The starting design is a 94-residue helical minibinder that lays its first helix across the target, a PPOX class F420-dependent oxidoreductase from Actinomycetes. All structures and binding changes here are computed, reflecting a model's assessment of each interface rather than any measurement.

The target sequence: MTATTDEELERLGAATYVSLTTFRRDGRAVATPVWASREADALWVWTEAGSGKVKRLHHDSRVLLAPCDARGRLQGAHVEGTARVSSAPEDLERVTRLHAAKYRLAFHAWRTLGRLVRGLPEYVAVEITLP

The starting binder: GPEEVKAAVLRWFLPVIDAYFYQASQEIENEGEFTGDYEEAARRLRRAAELQELFTAEIELAVANTSAEGLTEEEYFFRIQGKDVVEQRRKYAQ

Predicted structure:
């Protein structure tokens, strides 16, 4: 891993929110703020399986990432990445452990809100690597 | 004390609630008819608002249990994360 890539992963992993840009089939970009946690050479995202971002990643694994606030207002430069969506139990355990460490009780609260508002949502892990 | 712990939980949790509903509104806006359950999402958001007091009470019970057991937030979160949240809620609601 290059020093520049390590610096970018550290910057993104330190941000409370990361703006995750995914692309529609017609090429239009959709940016949504997400939680993201770094482990080794990857950034990990935890999101609902049925969300628009996951559907878009089905046909285009390219992403743009930038630190942002809770409303998606950018706080730094975009970097390119490639996303891998996974429902594997070990990947879900990994992202859950990483998010619990970074976001603490807020992560539990988010899961509870999802249950109350969305029923029993299924979640996926998204592993993002930088070039 | 308990009041200081409650204030900390609300300080942490209120921003999470705000962020959650903002993202739910953005998902509906970005996906349009694609969400398919737009009216159901609206009903669930209303239901969540109506249950806010109960949800707050569940968080207060979780925080009280964490303090009583001497666990860090991380230790408590890992303990309940590996277990059914509904079971933990049921345990503390009784």
């Amino acid at each position: 891993m290059t020093a520049t890539t390590d610096e970018e992963l550290e910057r993104l992993g330190a941000a409370t929110y990361v703006s995750l840009t995914t692309f529609r089939r017609d090429g239009r970009a959709v940016a949504t703020p997400v939680w993201a946690s770094r482990e080794a050479d990857a950034l990990w995202v935890w999101t609902e399986a049925g969300s628009g971002k996951v559907k878009r990643l089905h046909h285009d694994s390219r992403v743009l990432l930038a630190p942002c606030d809770a409303r998606g207002r950018l706080q730094g430069a975009h970097v390119e990445g490639t996303a891998r969506v996974s429902s594997a139990p070990e990947d879900l355990e990994r992202v859950t452990r990483l998010h619990a460490a970074k976001y603490r009780l807020a992560f539990h609260a988010w899961r509870t809100l999802g249950r109350l508002v969305r029923g029993l949502p299924e979640y996926v892990a998204v592993e993002i690597t930088l070039p | 004390g308990p009041e200081e712990v409650k204030a900390a939980v609300l300080r942490w949790f209120l921003p999470v609630i705000d962020a959650y509903f903002y993202q739910a509104s953005q998902e509906i806006e970005n996906e349009g008819e694609f969400t398919g359950d737009y009216e159901e999402a609206a009903r669930r958001l209303r239901r969540a608002a109506e249950l806010q007091e109960l949800f707050t009470a569940e968080i207060e019970l979780a925080v009280a249990n964490t303090s009583a057991e001497g666990l860090t937030e991380e230790e408590y979160f890992f303990r309940i994360q590996g277990k059914d949240v509904v079971e933990q809620r049921r345990k503390y609601a009784q």

The early turns of that helix, from Trp12 to Tyr20, rest on a largely hydrophobic target helix that includes Leu105, Ala106, Trp110, Leu113 and Val117. The binder's Asp18 and Tyr22 engage the target's Arg71, while its Gln23 and Glu27 hydrogen bond to the target's backbone. Its second helix adds contacts around target residues 116 to 118. Each variant makes one substitution in the baseline, meaning the best design so far, and is compared with it.

Is there any binding penalty from F34D? The binder's Phe34, at the far end of the first helix, has no consistent partner on the target. The prediction shows no penalty but a bonus, and this variant becomes the baseline. The binder shifts, and Asp34 forms a salt bridge with the target's Arg24. Neighboring Glu33 now pairs with the target's Arg24 and Arg28, while binder Asn30 loses its backbone hydrogen bond to Arg24. Matching a basic patch with acidic side chains probably explains the gain.

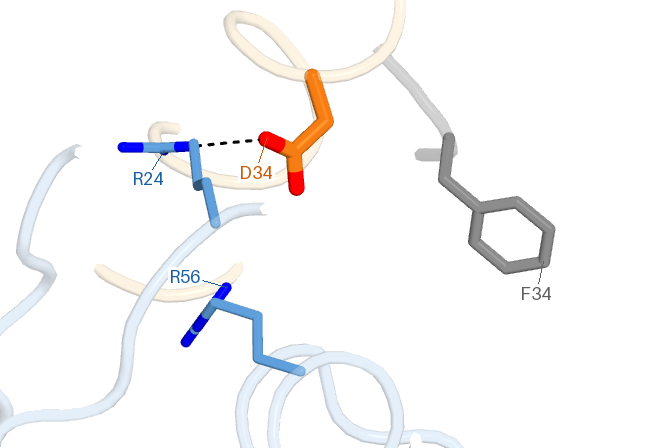
F34D near target Arg24 and Arg56, with the old binder laid onto the new pose, the old side chain gray, the new one orange and target residues blue. Throughout, dashed lines are the polar contacts of just the one model drawn; the text counts only contacts that most of the models share.

Does binding go up, down or stay flat after E27R? In the first helix, the binder's Glu27 lies against the target's Ser51 and hydrogen bonds to the backbone of Gly52. Predicted binding goes down, so glutamate stays. Arg27 still touches Ser51, but it loses the hydrogen bond and brings a positive charge near the target's Arg118, either of which could hurt. Binder Ala19 also loses contact with target Trp110.

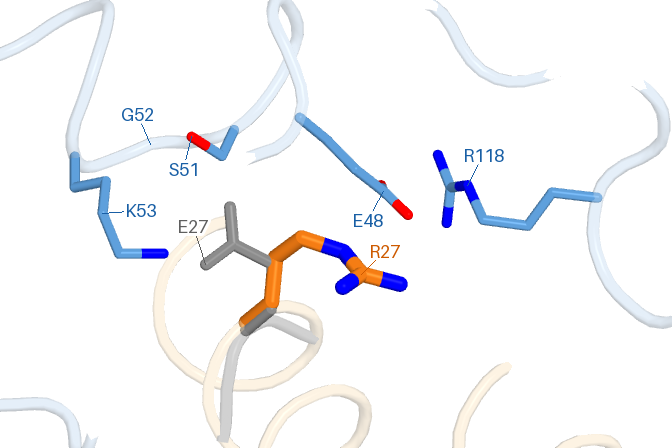
E27R among target Glu48, Ser51, Gly52, Lys53 and Arg118.

In brief, what does D84F mean for binding? Asp84 sits on the binder's third helix and makes no lasting contact with the target. The substitution greatly improves predicted binding and is carried forward. Phe84 settles against the target's Leu113 and Leu116, and more of the third helix joins in: Phe77 and Phe78 reach target Leu105, and Gln88 reaches Leu116. Replacing a charge with an aromatic ring likely lets this helix cover a greasy surface without the cost of stripping water from a carboxylate.

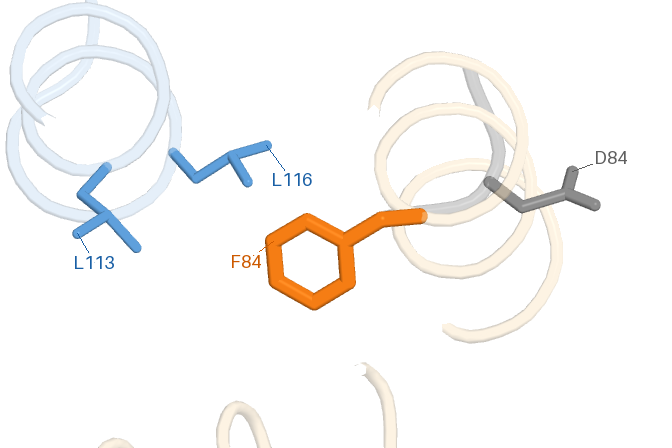
D84F beside target Leu113 and Leu116, with the old binder laid onto the new pose.

What does Q23T do to affinity? The binder's Gln23, midway along the first helix, hydrogen bonds to the backbone of target Pro33 and leans on both Pro33 and Trp110. Modelled affinity is essentially unchanged, and the baseline stands. The shorter threonine keeps only the Trp110 contact, which suggests that the link to Pro33 contributes little on balance.

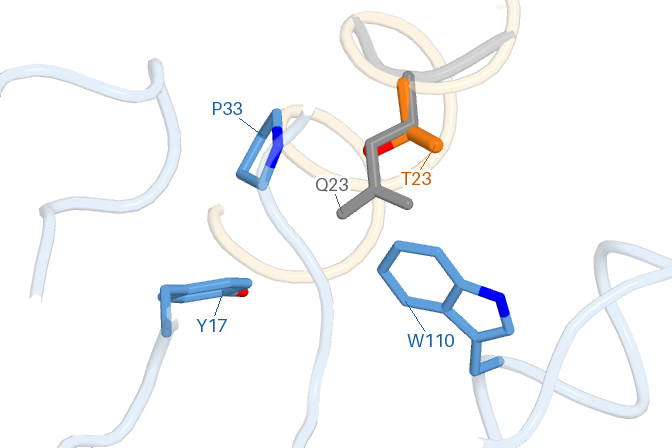
Q23T with target Tyr17, Pro33 and Trp110.

How does Y22Q rate as a modification? The binder's Tyr22 rests on the target's Pro33 and Arg71 and hydrogen bonds to the arginine's backbone. It is most likely neutral, by the prediction, and is not kept. Gln22 gives up the ring's packing but makes its own hydrogen bond to Arg71, which may be enough here. A salt bridge between binder Glu27 and target Lys53 also disappears without evident cost.

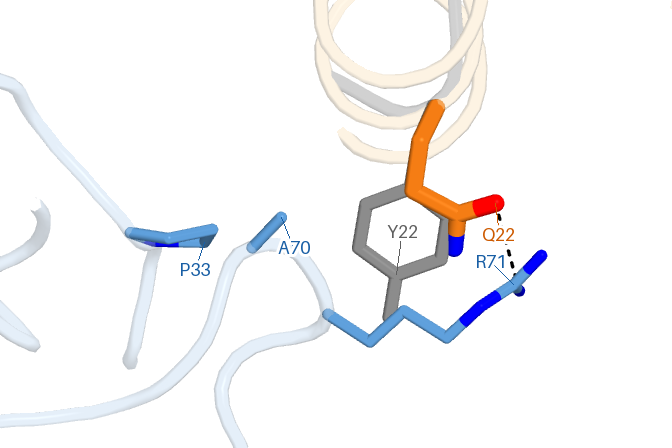
Y22Q with target Pro33, Ala70 and Arg71.

With Q26W, would the binder hold the target more firmly? Its Gln26, in the first helix, only grazes target Ala31, Thr32 and Pro33. No, it is predicted to hold about as firmly as before, so glutamine remains. Trp26 lies against the target's Val30 and Thr32 and hydrogen bonds to the backbone of Ala31. Binder Asn30 also gains a hydrogen bond to target Arg24, and binder Leu51 meets target Val117. The contacts do not explain why these additions bring no benefit.

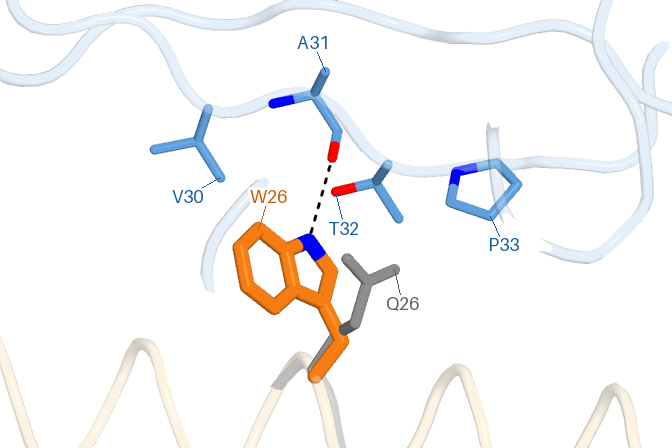
Q26W alongside target Val30, Ala31, Thr32 and Pro33.

Does E33D carry a binding penalty? The binder's Glu33 forms salt bridges with the target's Arg24 and Arg28. No penalty is predicted, and no bonus either, so the baseline is unchanged. Aspartate, one carbon shorter, loses both bridges and just brushes Arg24. Perhaps keeping a negative charge nearby suffices while the binder's Asp34 is there to pair with that arginine.

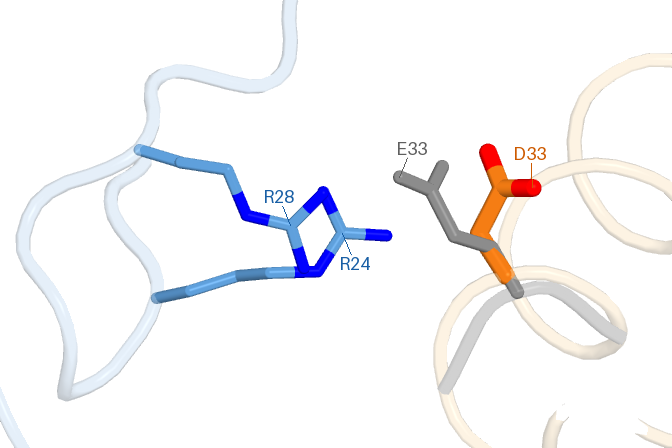
E33D with target Arg24 and Arg28.

Up, down or flat: where does binding go after E73W? Glu73, early in the binder's third helix, makes only glancing contact with target Leu105. Computed binding goes down, and the variant is set aside. Trp73 does press against Leu105, and binder Glu74 gains a salt bridge to target Arg104, while the bridge from binder Glu27 to target Lys53 is lost. Y22Q loses that same bridge harmlessly, so the contacts offer no clear reason for the decline.

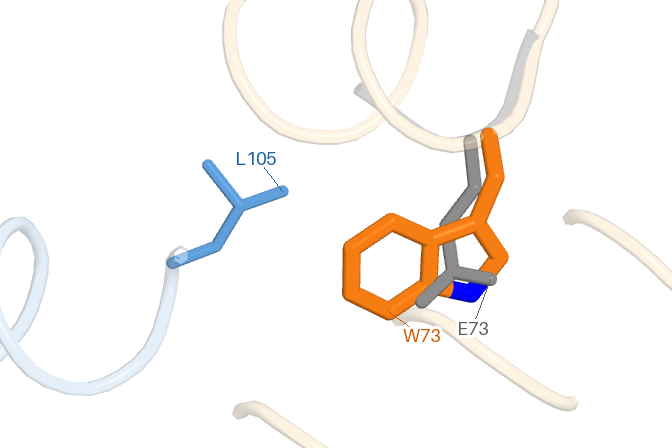
E73W next to target Leu105.

What is the short answer on Q81H and binding? The binder's Gln81, in the third helix, touches target Thr112 and hydrogen bonds to it. There is no appreciable predicted effect, and glutamine stays. His81 preserves both interactions and adds contact with the target's His108. Either polar side chain seems able to serve the threonine.

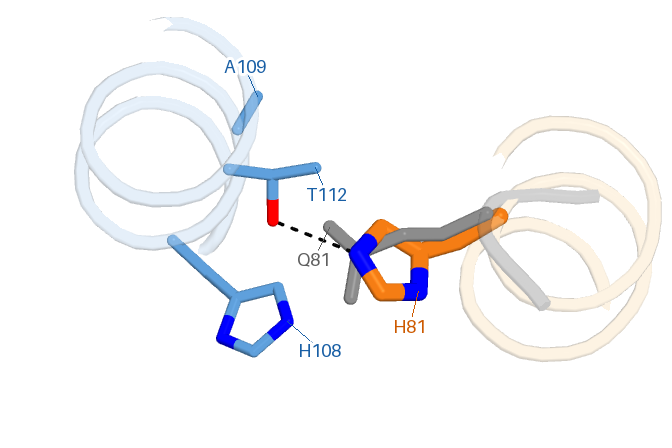
Q81H with target His108, Ala109 and Thr112.

What happens to affinity with E74R? Glu74, also in the binder's third helix, lies against target Leu105. Predicted affinity stays about where it was, and the substitution is not adopted. Arg74 touches the same leucine, and binder Val85 picks up a contact with target Leu116. Both glutamate and arginine have a hydrocarbon stem to offer a leucine, which may be why reversing the charge matters so little.

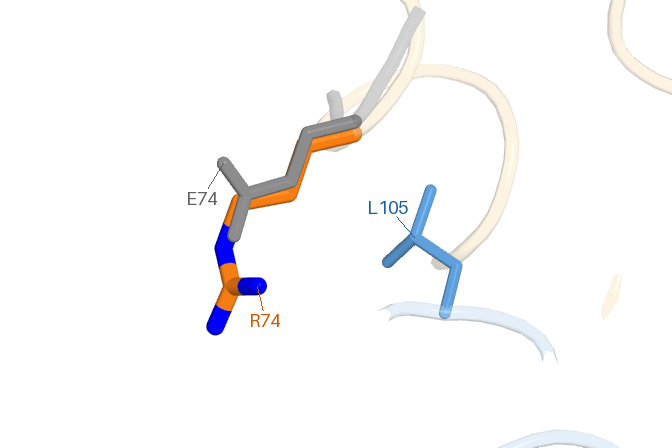
E74R next to target Leu105.

Is I17L beneficial, harmful or neutral? The binder's Ile17 sits in the hydrophobic stretch of the first helix, against target Leu113. The prediction says most likely neutral, so isoleucine is retained. Leu17 meets the same partner, as one might expect from a side chain of equal size and similar greasiness that simply branches at a different carbon.

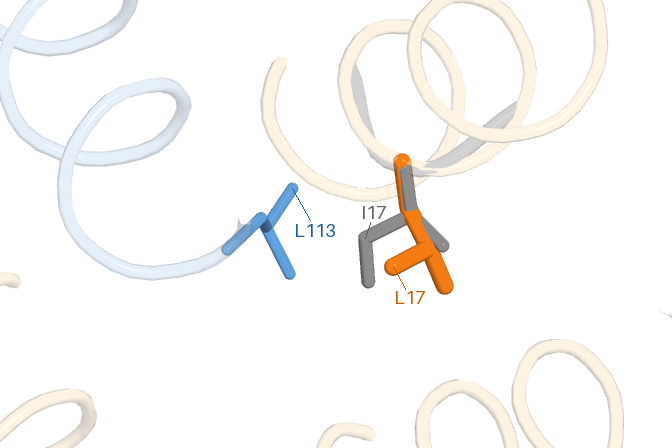
I17L next to target Leu113.

Would E31D give the binder a firmer grip? In the starting design its Glu31 touches target Gly52 and pairs with Arg56, but in the current baseline it has no stable contact. No, the modelled grip is about as firm as before, and the baseline holds. Asp31 finds no regular partner either, so this swap of acids probably changes little that the target can sense.

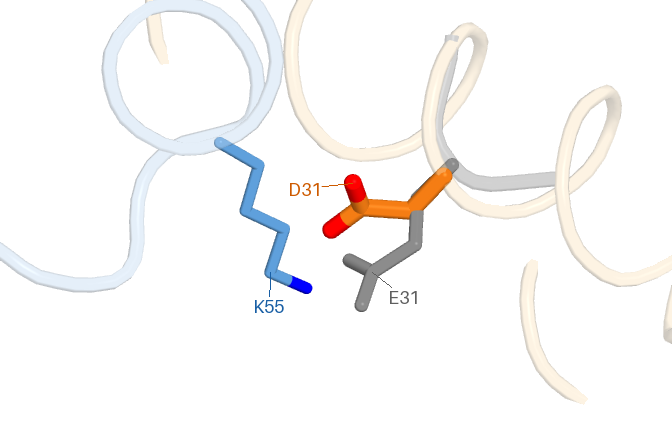
E31D with target Lys55.

Is there a binding cost to V16R? The binder's Val16, in the first helix, nestles against target Ala106. Yes, a large penalty is predicted, and valine stays. Arg16 reaches the target's Trp35, Ala106 and Ala109. Elsewhere, binder Phe84 gains contact with target Thr112, and binder Arg44 is no longer close to target Arg118. Those changes look helpful, but they are probably outweighed by forcing a long, charged side chain into a snug hydrophobic site with no acidic partner.

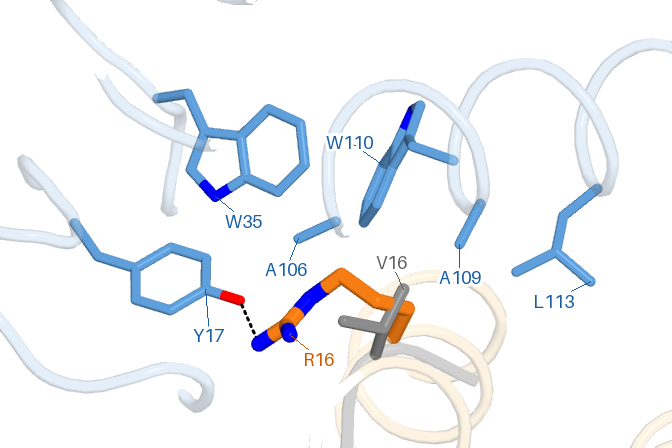
V16R among target Tyr17, Trp35, Ala106, Ala109, Trp110 and Leu113.

Does binding rise, fall or hold level after Y20I? The binder's Tyr20 spreads across target Trp110, Leu113, Gly114 and Val117. Predicted binding falls, so tyrosine is kept. Ile20 retains Trp110 and Leu113 but no longer reaches Gly114 or Val117. Among other adjustments, binder Gln23 loses its packing against target Pro33, and binder Trp12 gains contact with target Arg104. The likeliest cause is that isoleucine cannot cover the surface a broad, flat ring does, especially over a glycine.

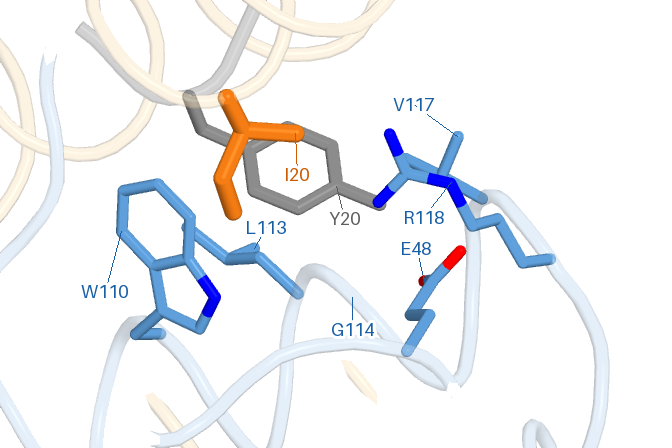
Y20I with target Trp110, Leu113, Gly114 and Val117.

Briefly, how does Q23D affect binding? The binder's Gln23 still contacts target Pro33 and Trp110, with a hydrogen bond to the proline's backbone. It has no real effect in the prediction and is left behind. Asp23 keeps only Trp110, and binder Ala19 loses its contact with that tryptophan. With threonine and aspartate both tolerated, the hydrogen bond to Pro33 appears dispensable.

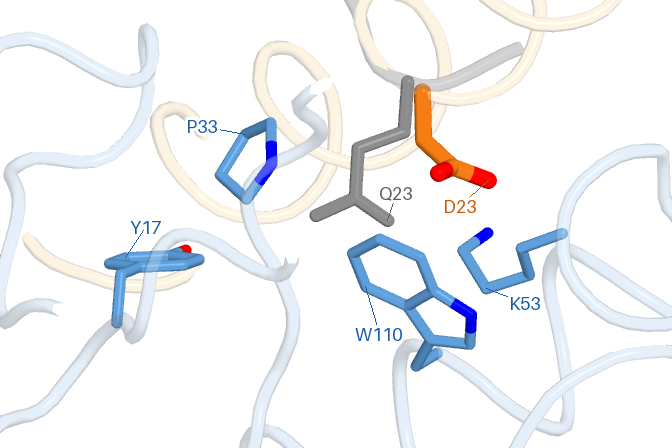
Q23D with target Tyr17, Pro33, Lys53 and Trp110.

What does W12I do to affinity for the target? Trp12, early in the binder's first helix, covers target Leu105, Ala106 and Ala109. The substitution raises predicted affinity and joins the baseline. Ile12 keeps Leu105 and Ala106 but gives up Ala109, and binder Ala19 loses touch with target Trp110. Lost contacts alone do not explain a gain. One possibility is that a compact hydrophobic residue fits more comfortably where the binder's third helix also converges on Leu105.

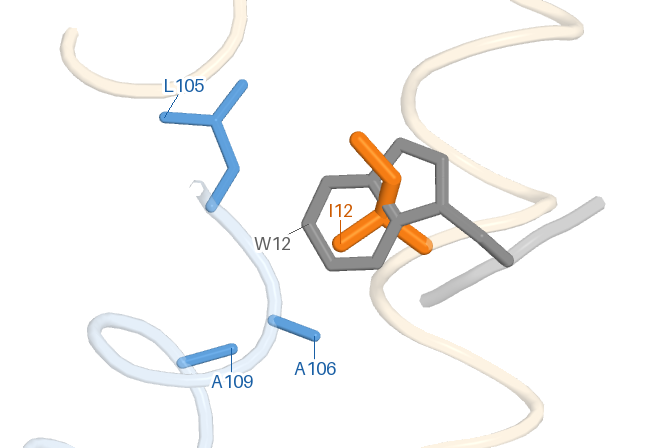
W12I with target Leu105, Ala106 and Ala109.

How should E73V be rated for binding? The binder's Glu73 still just skims target Leu105. It is most likely neutral, as computed, and glutamate remains. Val73 is no more engaged with the leucine than its predecessor. Taken with the decline for tryptophan, this suggests that added hydrophobicity at this edge position has little to offer.

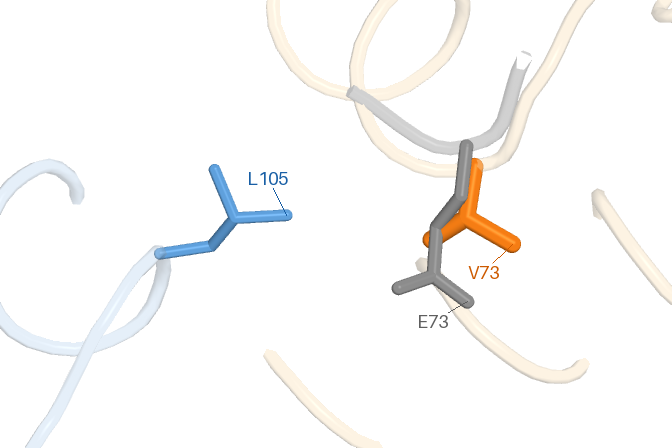
E73V next to target Leu105.

The best design of the series combines F34D, D84F and W12I. Its predicted binding is far better than that of the start, and its interface is modelled with confidence.

Its sequence: GPEEVKAAVLRIFLPVIDAYFYQASQEIENEGEDTGDYEEAARRLRRAAELQELFTAEIELAVANTSAEGLTEEEYFFRIQGKFVVEQRRKYAQ

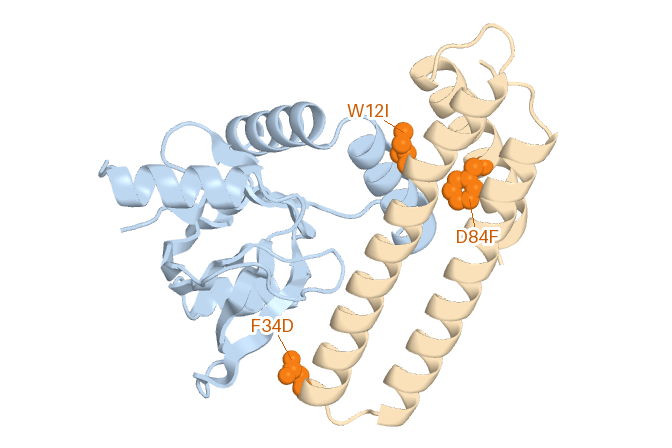
The whole final complex, with the target pale blue, the binder pale orange and the side chains that differ from the start as orange spheres.

Above all, the predictions favor a binder that covers the target's hydrophobic helix, from Leu105 to Val117, with well-fitted nonpolar side chains. On the binder's first helix, that means a compact hydrophobic residue at position 12, a small nonpolar one at 16, isoleucine or leucine at 17 and an aromatic ring at 20. On its third helix, it means phenylalanine at 84, accompanied in the model by Phe77 and Phe78, with glutamine or histidine at 81 facing target Thr112. At the other end of the interface, the predictions favor aspartate at binder position 34, opposite target Arg24, and glutamate over arginine at 27.

Binder positions 22, 23, 26, 31, 33 and 74 tolerate the substitutions tried, without predicted gain. The changes to avoid are arginine in the hydrophobic site at 16, a positive charge at 27 near target Arg118, loss of the ring at 20 and a bulky tryptophan at 73. Extra contacts alone are a poor guide on this target, where predicted binding seems to depend more on giving each site a side chain of suitable size and charge.